How can a binder cover exposed hydrophobic side chains on a helix while also satisfying the charges and backbone groups of a neighboring strand? That is the problem posed by this site on a serine hydrolase from Rhodobacterales, approached here with a nanobody. All structures and effects on binding are computed, not measured.

Target sequence: MIRTLLVPGLDGSPAPHWQHWWAATDPTAKIVEQHSWSEPTPEAWLTEIAAATMIHPGSVLVGHSLGAIAIARLLSSWPQINVAGALMVAPAEPSRCSRIASFGSCRVAVK

Starting nanobody: QVQLVESGGGSVQAGGSLRLSCAASGSTDSIDLTGWYRQAPGKQRELVAAISKGGYLLYADFVKGRFTISRDNAKNTVYLQMNSLKPEDTAVYYCKALIELPGRIIRFLRYWGQGTQVTVSS

Predicted structure:
Amino acid sequence: MIRTLLVPGLDGSPAPHWQHWWAATDPTAKIVEQHSWSEPTPEAWLTEIAAATMIHPGSVLVGHSLGAIAIARLLSSWPQINVAGALMVAPAEPSRCSRIASFGSCRVAVK
Amino acid sequence: QVQLVESGGGSVQAGGSLRLSCAASGSTDSIDLTGWYRQAPGKQRELVAAISKGGYLLYADFVKGRFTISRDNAKNTVYLQMNSLKPEDTAVYYCKALIELPGRIIRFLRYWGQGTQVTVSS
Repeated sequence: MIRTLLVPGLDGSPAPHWQHWWAATDPTAKIVEQHSWSEPTPEAWLTEIAAATMIHPGSVLVGHSLGAIAIARLLSSWPQINVAGALMVAPAEPSRCSRIASFGSCRVAVK
Repeated sequence: QVQLVESGGGSVQAGGSLRLSCAASGSTDSIDLTGWYRQAPGKQRELVAAISKGGYLLYADFVKGRFTISRDNAKNTVYLQMNSLKPEDTAVYYCKALIELPGRIIRFLRYWGQGTQVTVSS
């Protein structure tokens, strides 16, 4: 049973990133793959995270950097998504990087 | 391998109804998520509704209760019942199936149907 969905930021979370080691050592945690780690779009990223939550309902979303912003946007767009909670670690600031500007800031209620 | 065949599209007047079908063949027991997407001319393809193997449902906000996704496991078919259709629902509707691969990273095999045209006139 998957309890944790790890959502990396821009360029992913390869070793030695803490999300890498969390997935490697905890069999109940998985990293959500993205269409592109280096050229993110909100549509593509939110679609992958949404699919993961539907297949692994009741999990906790744990996002780092852009991944935290993607979680915030997901929960704002689909408040009915079945998750137990969300942890946002070091959320990115999209206005400071052209590759993530399309994610823009938004108001999000965190569970 | 999975093959998906959509049917049930057509032309209707605004306010009408259509039922789309997505018949799956092949390794259908492996399908973890089935979704309906649509693409209007000049627009990006967008999610309409999805249903997981476990029966969890997701609807796009624009659906607003007008569409219902359902599954008949005996026929390996997923349906989209579309009621109260509007001209802005005019699009090609695609069925998509996801199969999760094993591993520490959530990765999916993705299969698409050919699409079925829905046209809603005013």

Numbering is sequential along each chain, not by an antibody scheme. Every substitution is in the nanobody, and each mutant is built on and compared with the reference, the best design so far.

## Mutant 1

Asp32 in CDR1 touches target Ile55, and Tyr56 in CDR2 meets target Pro57 and Asn82. In CDR3, Ile106 contacts target Lys30, Ile31, Val32 and Ala52, with backbone hydrogen bonds to Ile31 and Glu33. What does p.Asp32Leu/p.Tyr56Trp/p.Ile106Phe do?

It ranks far worse. No reliable pose emerges, so contacts cannot explain the loss.

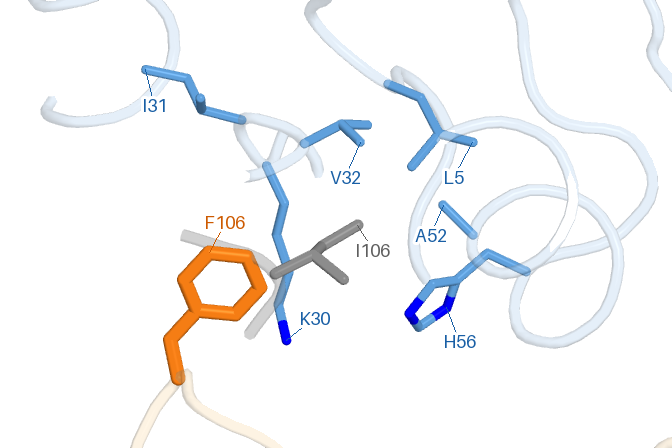
p.Ile106Phe, overlaid on the earlier pose near target Lys30, Val32 and Ala52, with the old side chain gray, the new one orange and target residues blue. Here and below, any dashes link polar atoms that lie close in one sampled model; the description keeps to bonds found in a majority of the models.

## Mutant 2

Leu33 in CDR1 rests on target helix residues Ala51, Met54 and Ile55, while Ile105 touches target Glu33 and Ile106 lies along the strand. How does p.Leu33Thr/p.Ile105Asp/p.Ile106Phe fare?

The combination is computed to be very unfavorable, and its placement is uncertain. Asp105 might repel target Glu33, but that substitution is not isolated.

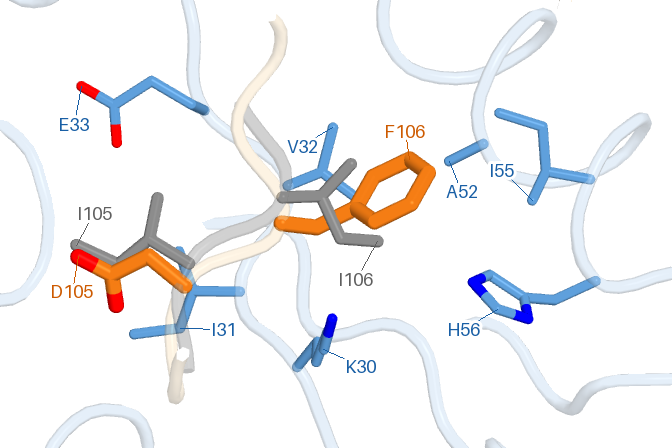
p.Ile106Phe and p.Ile105Asp near target Lys30 through Glu33.

## Mutant 3

Leu57 in CDR2 only grazes target Met54. Does p.Leu57Ile matter?

The ranking is essentially unchanged, and the reference stays. Isoleucine is just as marginal a contact, which probably makes the different branching unimportant.

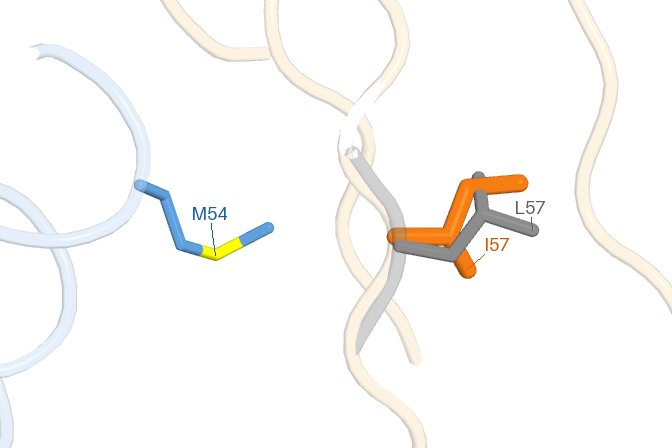
p.Leu57Ile beside target Met54.

## Mutant 4

Asp32 meets target Ile55, Tyr56 meets target Pro57 and Asn82, and Ile106 sits between the target's strand and helix. What follows from p.Asp32Phe/p.Tyr56Met/p.Ile106Gln?

This mutant ranks far worse and yields no trustworthy pose. A polar amide may suit the hydrophobic surroundings of position 106 poorly, though any of the three could contribute.

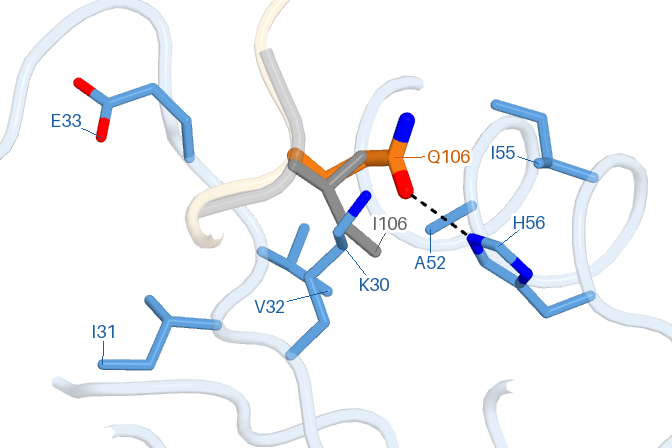
p.Ile106Gln near target Lys30, Val32 and Ala52.

## Mutant 5

Glu100 in CDR3 forms a salt bridge with target Lys30 and lies against target His56, hydrogen bonding to it. What is the effect of p.Glu100His?

The substitution is computed to be unfavorable. His100 contacts target Ile55 instead, and the Leu33 contact with target Ile55 and the Ile106 side-chain packing against target Ile31 lapse. Losing a carboxylate that serves both polar partners is the likely cost.

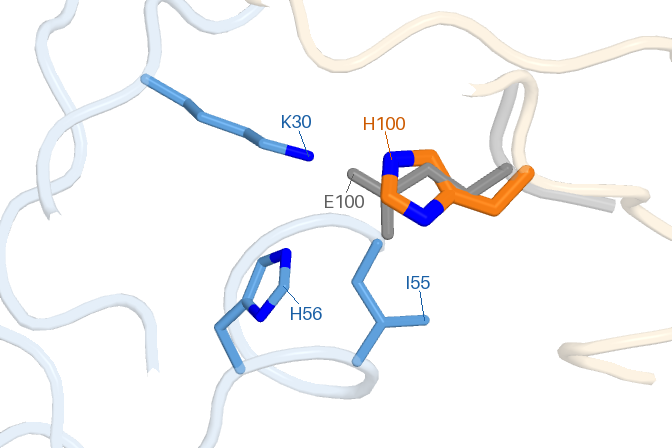
p.Glu100His with target Lys30, Ile55 and His56.

## Mutant 6

Tyr56 leans on target Pro57 and Asn82. Where does p.Tyr56Leu rank?

It comes out about level and is not adopted. Leucine keeps target Asn82 and trades Pro57 for Met54, which binder Ala50 stops touching. The aromatic ring appears dispensable.

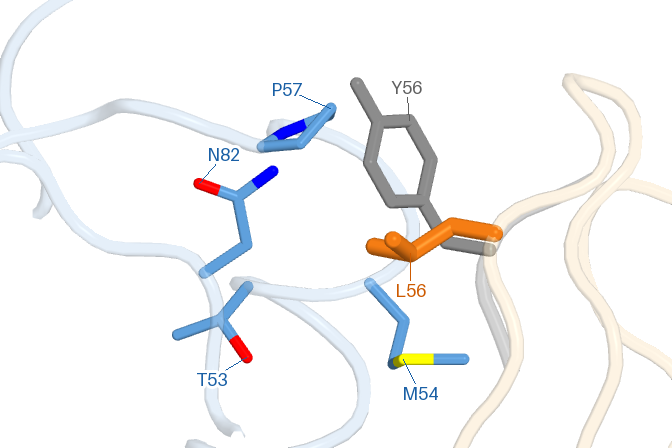
p.Tyr56Leu with target Met54, Pro57 and Asn82.

## Mutant 7

Ile106 contacts target Lys30 through Val32 and Ala52. What does p.Ile106Phe do alone?

It ranks worse. The backbone hydrogen bonds survive, but the ring leaves target Ile31 and Val32 for Ile55 and His56, keeping Lys30 and Ala52. This suggests that an aliphatic side chain fits beside the strand better than a broad, rigid ring.

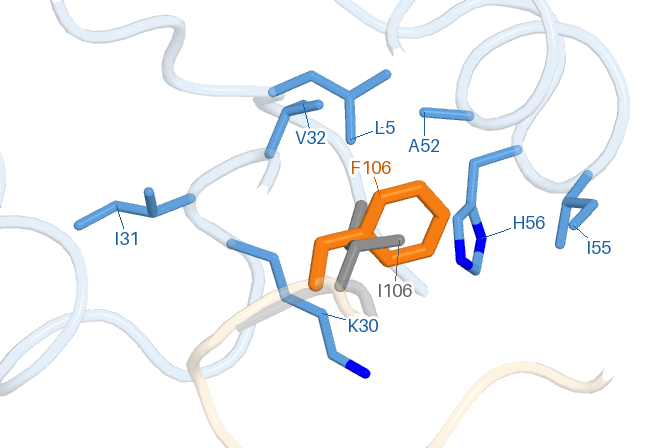
p.Ile106Phe among target Lys30, Val32, Ala52, Ile55 and His56.

## Mutant 8

Tyr56 contacts target Pro57 and Asn82, nearby Tyr59 brushes target Trp78, and Ile106 lines the strand. How does p.Tyr56Lys/p.Tyr59Leu/p.Ile106Lys compare?

The result is computed to be strongly unfavorable. Lys56 makes only glancing contacts, although the Leu59 backbone hydrogen bonds to target Gln80. Lys106 loses target Val32, Ala52 and the backbone bond to Glu33. Its positive charge beside target Lys30 is a plausible, unisolated cause.

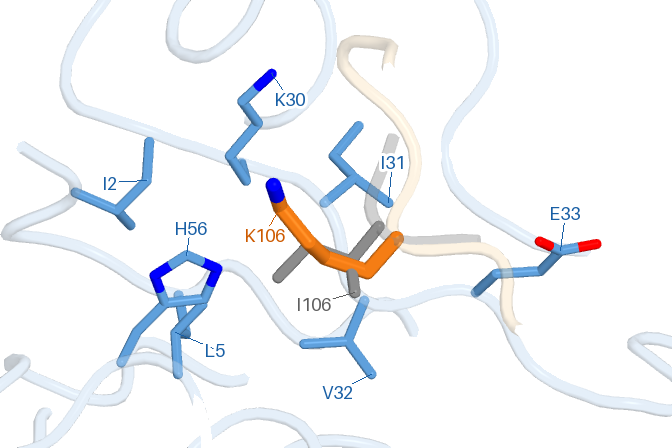
p.Ile106Lys near target Lys30, Val32 and His56.

## Mutant 9

Arg104 in CDR3 touches target Ala24 and shares a backbone hydrogen bond with target Ile31. What happens with p.Arg104Pro?

The mutant ranks better and becomes the reference. Pro104 keeps that bond and settles against target Ala23, while Ile106 loses target Ala52. Proline restricts backbone rotation, so it may hold the loop in a shape suited to strand pairing.

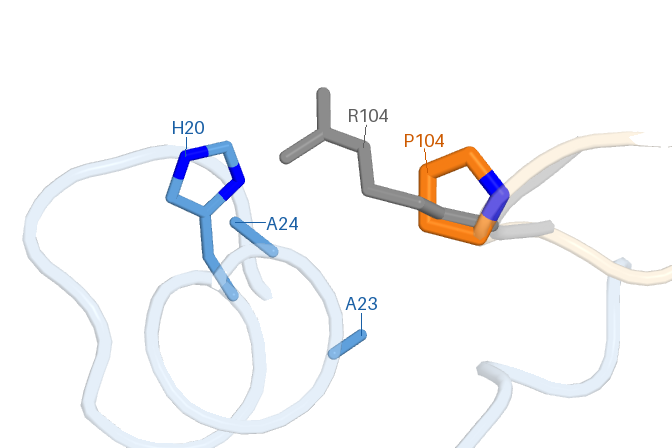
p.Arg104Pro near target His20, Ala23 and Ala24.

## Mutant 10

In the Pro104 reference, Tyr56 touches target Asn82, Leu98 in CDR3 skims target Ala51, and Ile106 contacts target Lys30 and Val32. What comes of p.Tyr56Asp/p.Leu98Ala/p.Ile106Phe?

The ranking is worse. Asp56 hardly reaches the target, Ala98 has no lasting contact, and Phe106 trades target Val32 for Ala51, Ala52, Ile55 and His56. The ring may again fit poorly, but its share is unresolved.

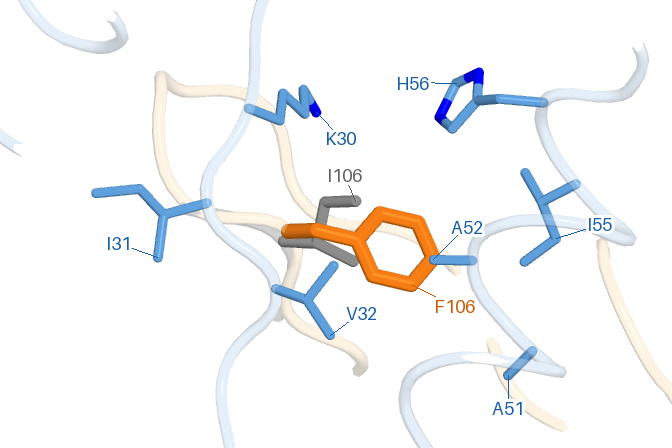
p.Ile106Phe near target Val32, Ala51, Ala52 and Ile55.

## Mutant 11

Asp32 touches target Ile55, Glu100 engages target Lys30 and His56, and Ile105 meets target Glu33. How does p.Asp32Leu/p.Glu100Asn/p.Ile105Met perform?

It ranks far worse, and the binder shifts position. Leu32 and Asn100 contact target Ile55, Met105 adds target Ile31, and Pro104 loses target Ala23 and its backbone bond. The missing salt bridge is a likely contributor, as with His100.

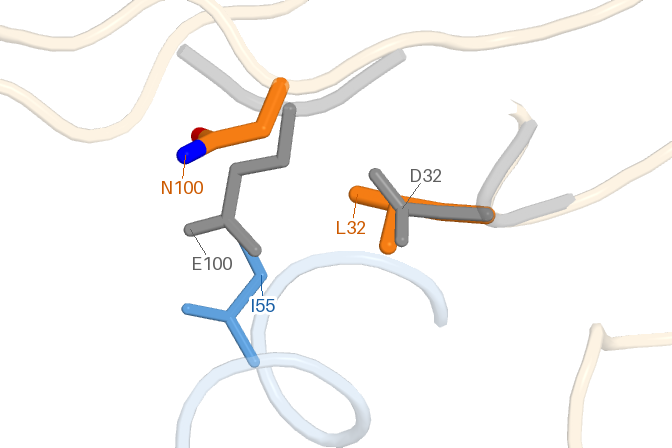
p.Glu100Asn and p.Asp32Leu near target Ile55, with the old binder overlaid on the new pose.

## Mutant 12

Gly103 in CDR3 hydrogen bonds through its backbone to target Lys30. What does p.Gly103Ser change?

Serine is computed to be unfavorable. That bond persists and Ile106 regains target Ala52, but Pro104 loses target Ala23 and its bond to Ile31. The turn may need backbone angles that glycine adopts more easily.

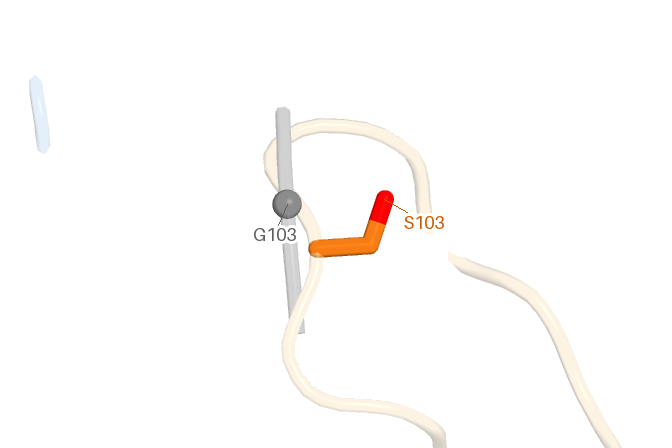
p.Gly103Ser, with no target residue close enough to draw.

## Mutant 13

Ile106 contacts target Lys30 and Val32 and pairs with the backbone of target Ile31 and Glu33. How does p.Ile106Phe fare alone on the Pro104 reference?

Here too it ranks worse. The ring exchanges target Val32 for Ala52, Ile55 and His56, and the bond to Glu33 disappears. Since that bond survived in mutant 7, side-chain shape is the more consistent explanation.

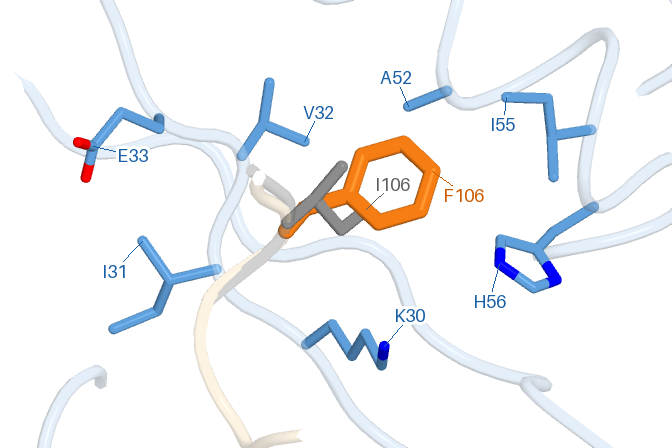
p.Ile106Phe near target Val32, Glu33, Ala52 and His56.

## Mutant 14

Leu33 covers target Ala51, Met54 and Ile55. What is the outcome of p.Leu33Val?

The shorter side chain ranks worse. Valine no longer reaches target Ala51, and Glu100 stops lying against target His56, despite new contacts such as binder Tyr37 with target Thr47. Leucine's extra length probably helps seat the binder on the helix.

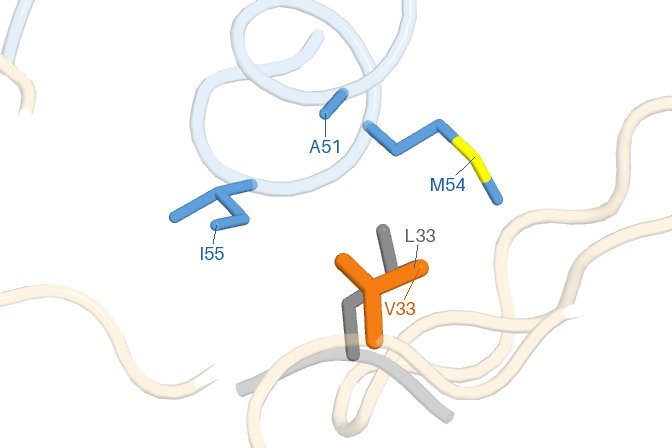
p.Leu33Val with target Ala51, Met54 and Ile55.

## Mutant 15

Asp32 touches target Ile55, binder Ala50 in CDR2 touches target Met54, and Arg107 in CDR3 forms a salt bridge with target Glu33. What does p.Asp32Tyr/p.Ala50Met/p.Arg107Asn bring?

The set is computed to be highly unfavorable. Tyr32 keeps target Ile55, Met50 adds target Ala50 and Ala51, and Asn107 touches target Glu33 without the salt bridge. Lost charge pairing or crowding at the helix could outweigh the added contacts.

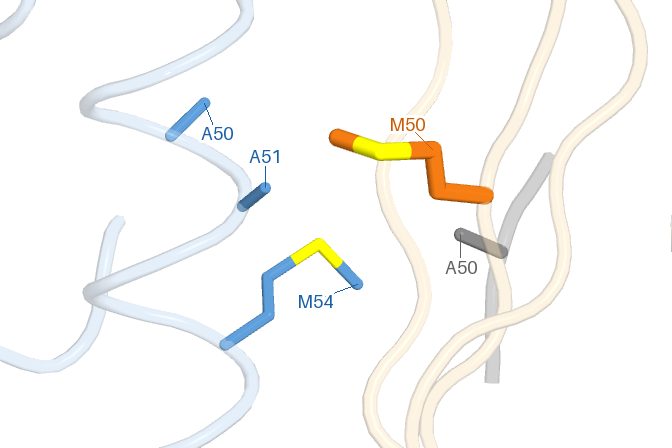
Binder p.Ala50Met against target Ala50, Ala51 and Met54.

## Mutant 16

Leu58 in CDR2 contacts target Met54, Trp78, Gln80 and Ile81. Ile106 meets target Lys30 and Val32, and Phe108 in CDR3 rests on target Ala51 and Ile55. Where does p.Leu58Ile/p.Ile106Leu/p.Phe108Leu land?

It ranks better, and all three substitutions are kept. Ile58 retains target Met54 and Trp78, Leu106 swaps target Val32 for Ala52 with its backbone bonds intact, and Leu108 retains target Ile55. Leu98 gains target Ile55 and the Leu101 backbone bonds to target Lys30, while Leu33 keeps only target Met54. The repacking may let CDR3 sit more snugly, but no single substitution can be credited.

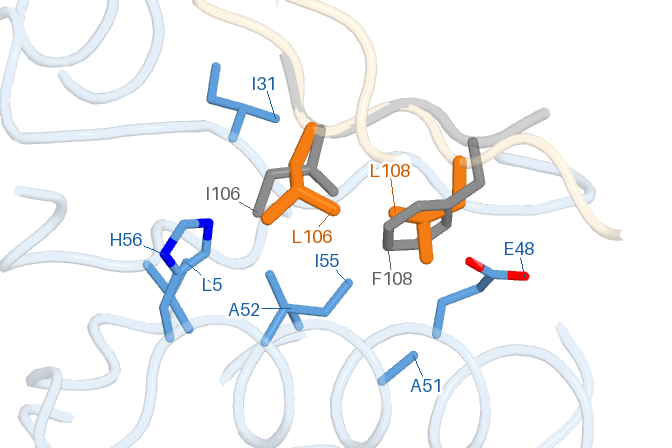
p.Ile106Leu and p.Phe108Leu near target Ile31, Ala51, Ala52 and Ile55.

The best design overall carries p.Leu58Ile/p.Arg104Pro/p.Ile106Leu/p.Phe108Leu. It ranks far better than the start, and its interface is predicted with confidence.

Final nanobody: QVQLVESGGGSVQAGGSLRLSCAASGSTDSIDLTGWYRQAPGKQRELVAAISKGGYLIYADFVKGRFTISRDNAKNTVYLQMNSLKPEDTAVYYCKALIELPGPILRLLRYWGQGTQVTVSS

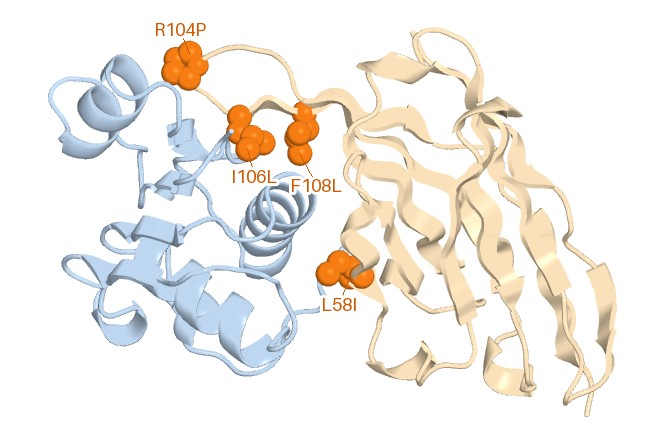
The final complex, with the target pale blue, the binder pale orange and side chains that differ from the start as orange spheres.

What does this target want from a binder? The predictions favor a CDR3 whose backbone hydrogen bonds to the strand from target Lys30 to Glu33, with glycine at binder position 103, proline at 104 and an aliphatic leucine or isoleucine at 106. They also favor an acidic Glu100 facing target Lys30 and His56. Arg107 and Arg110 pair with target Glu33 and Glu48, although neither is tested alone.

On the helix, the best design covers target Met54 with Leu33 and Ile58, and target Ile55 with Leu98 and Leu108. Binder positions 56 and 57 tolerate the aliphatic replacements tried. The predictions argue against phenylalanine at 106, serine at 103, shortening Leu33 to valine and removing the charge at 100. Polar residues at 106 also look risky, though they appear only in combinations.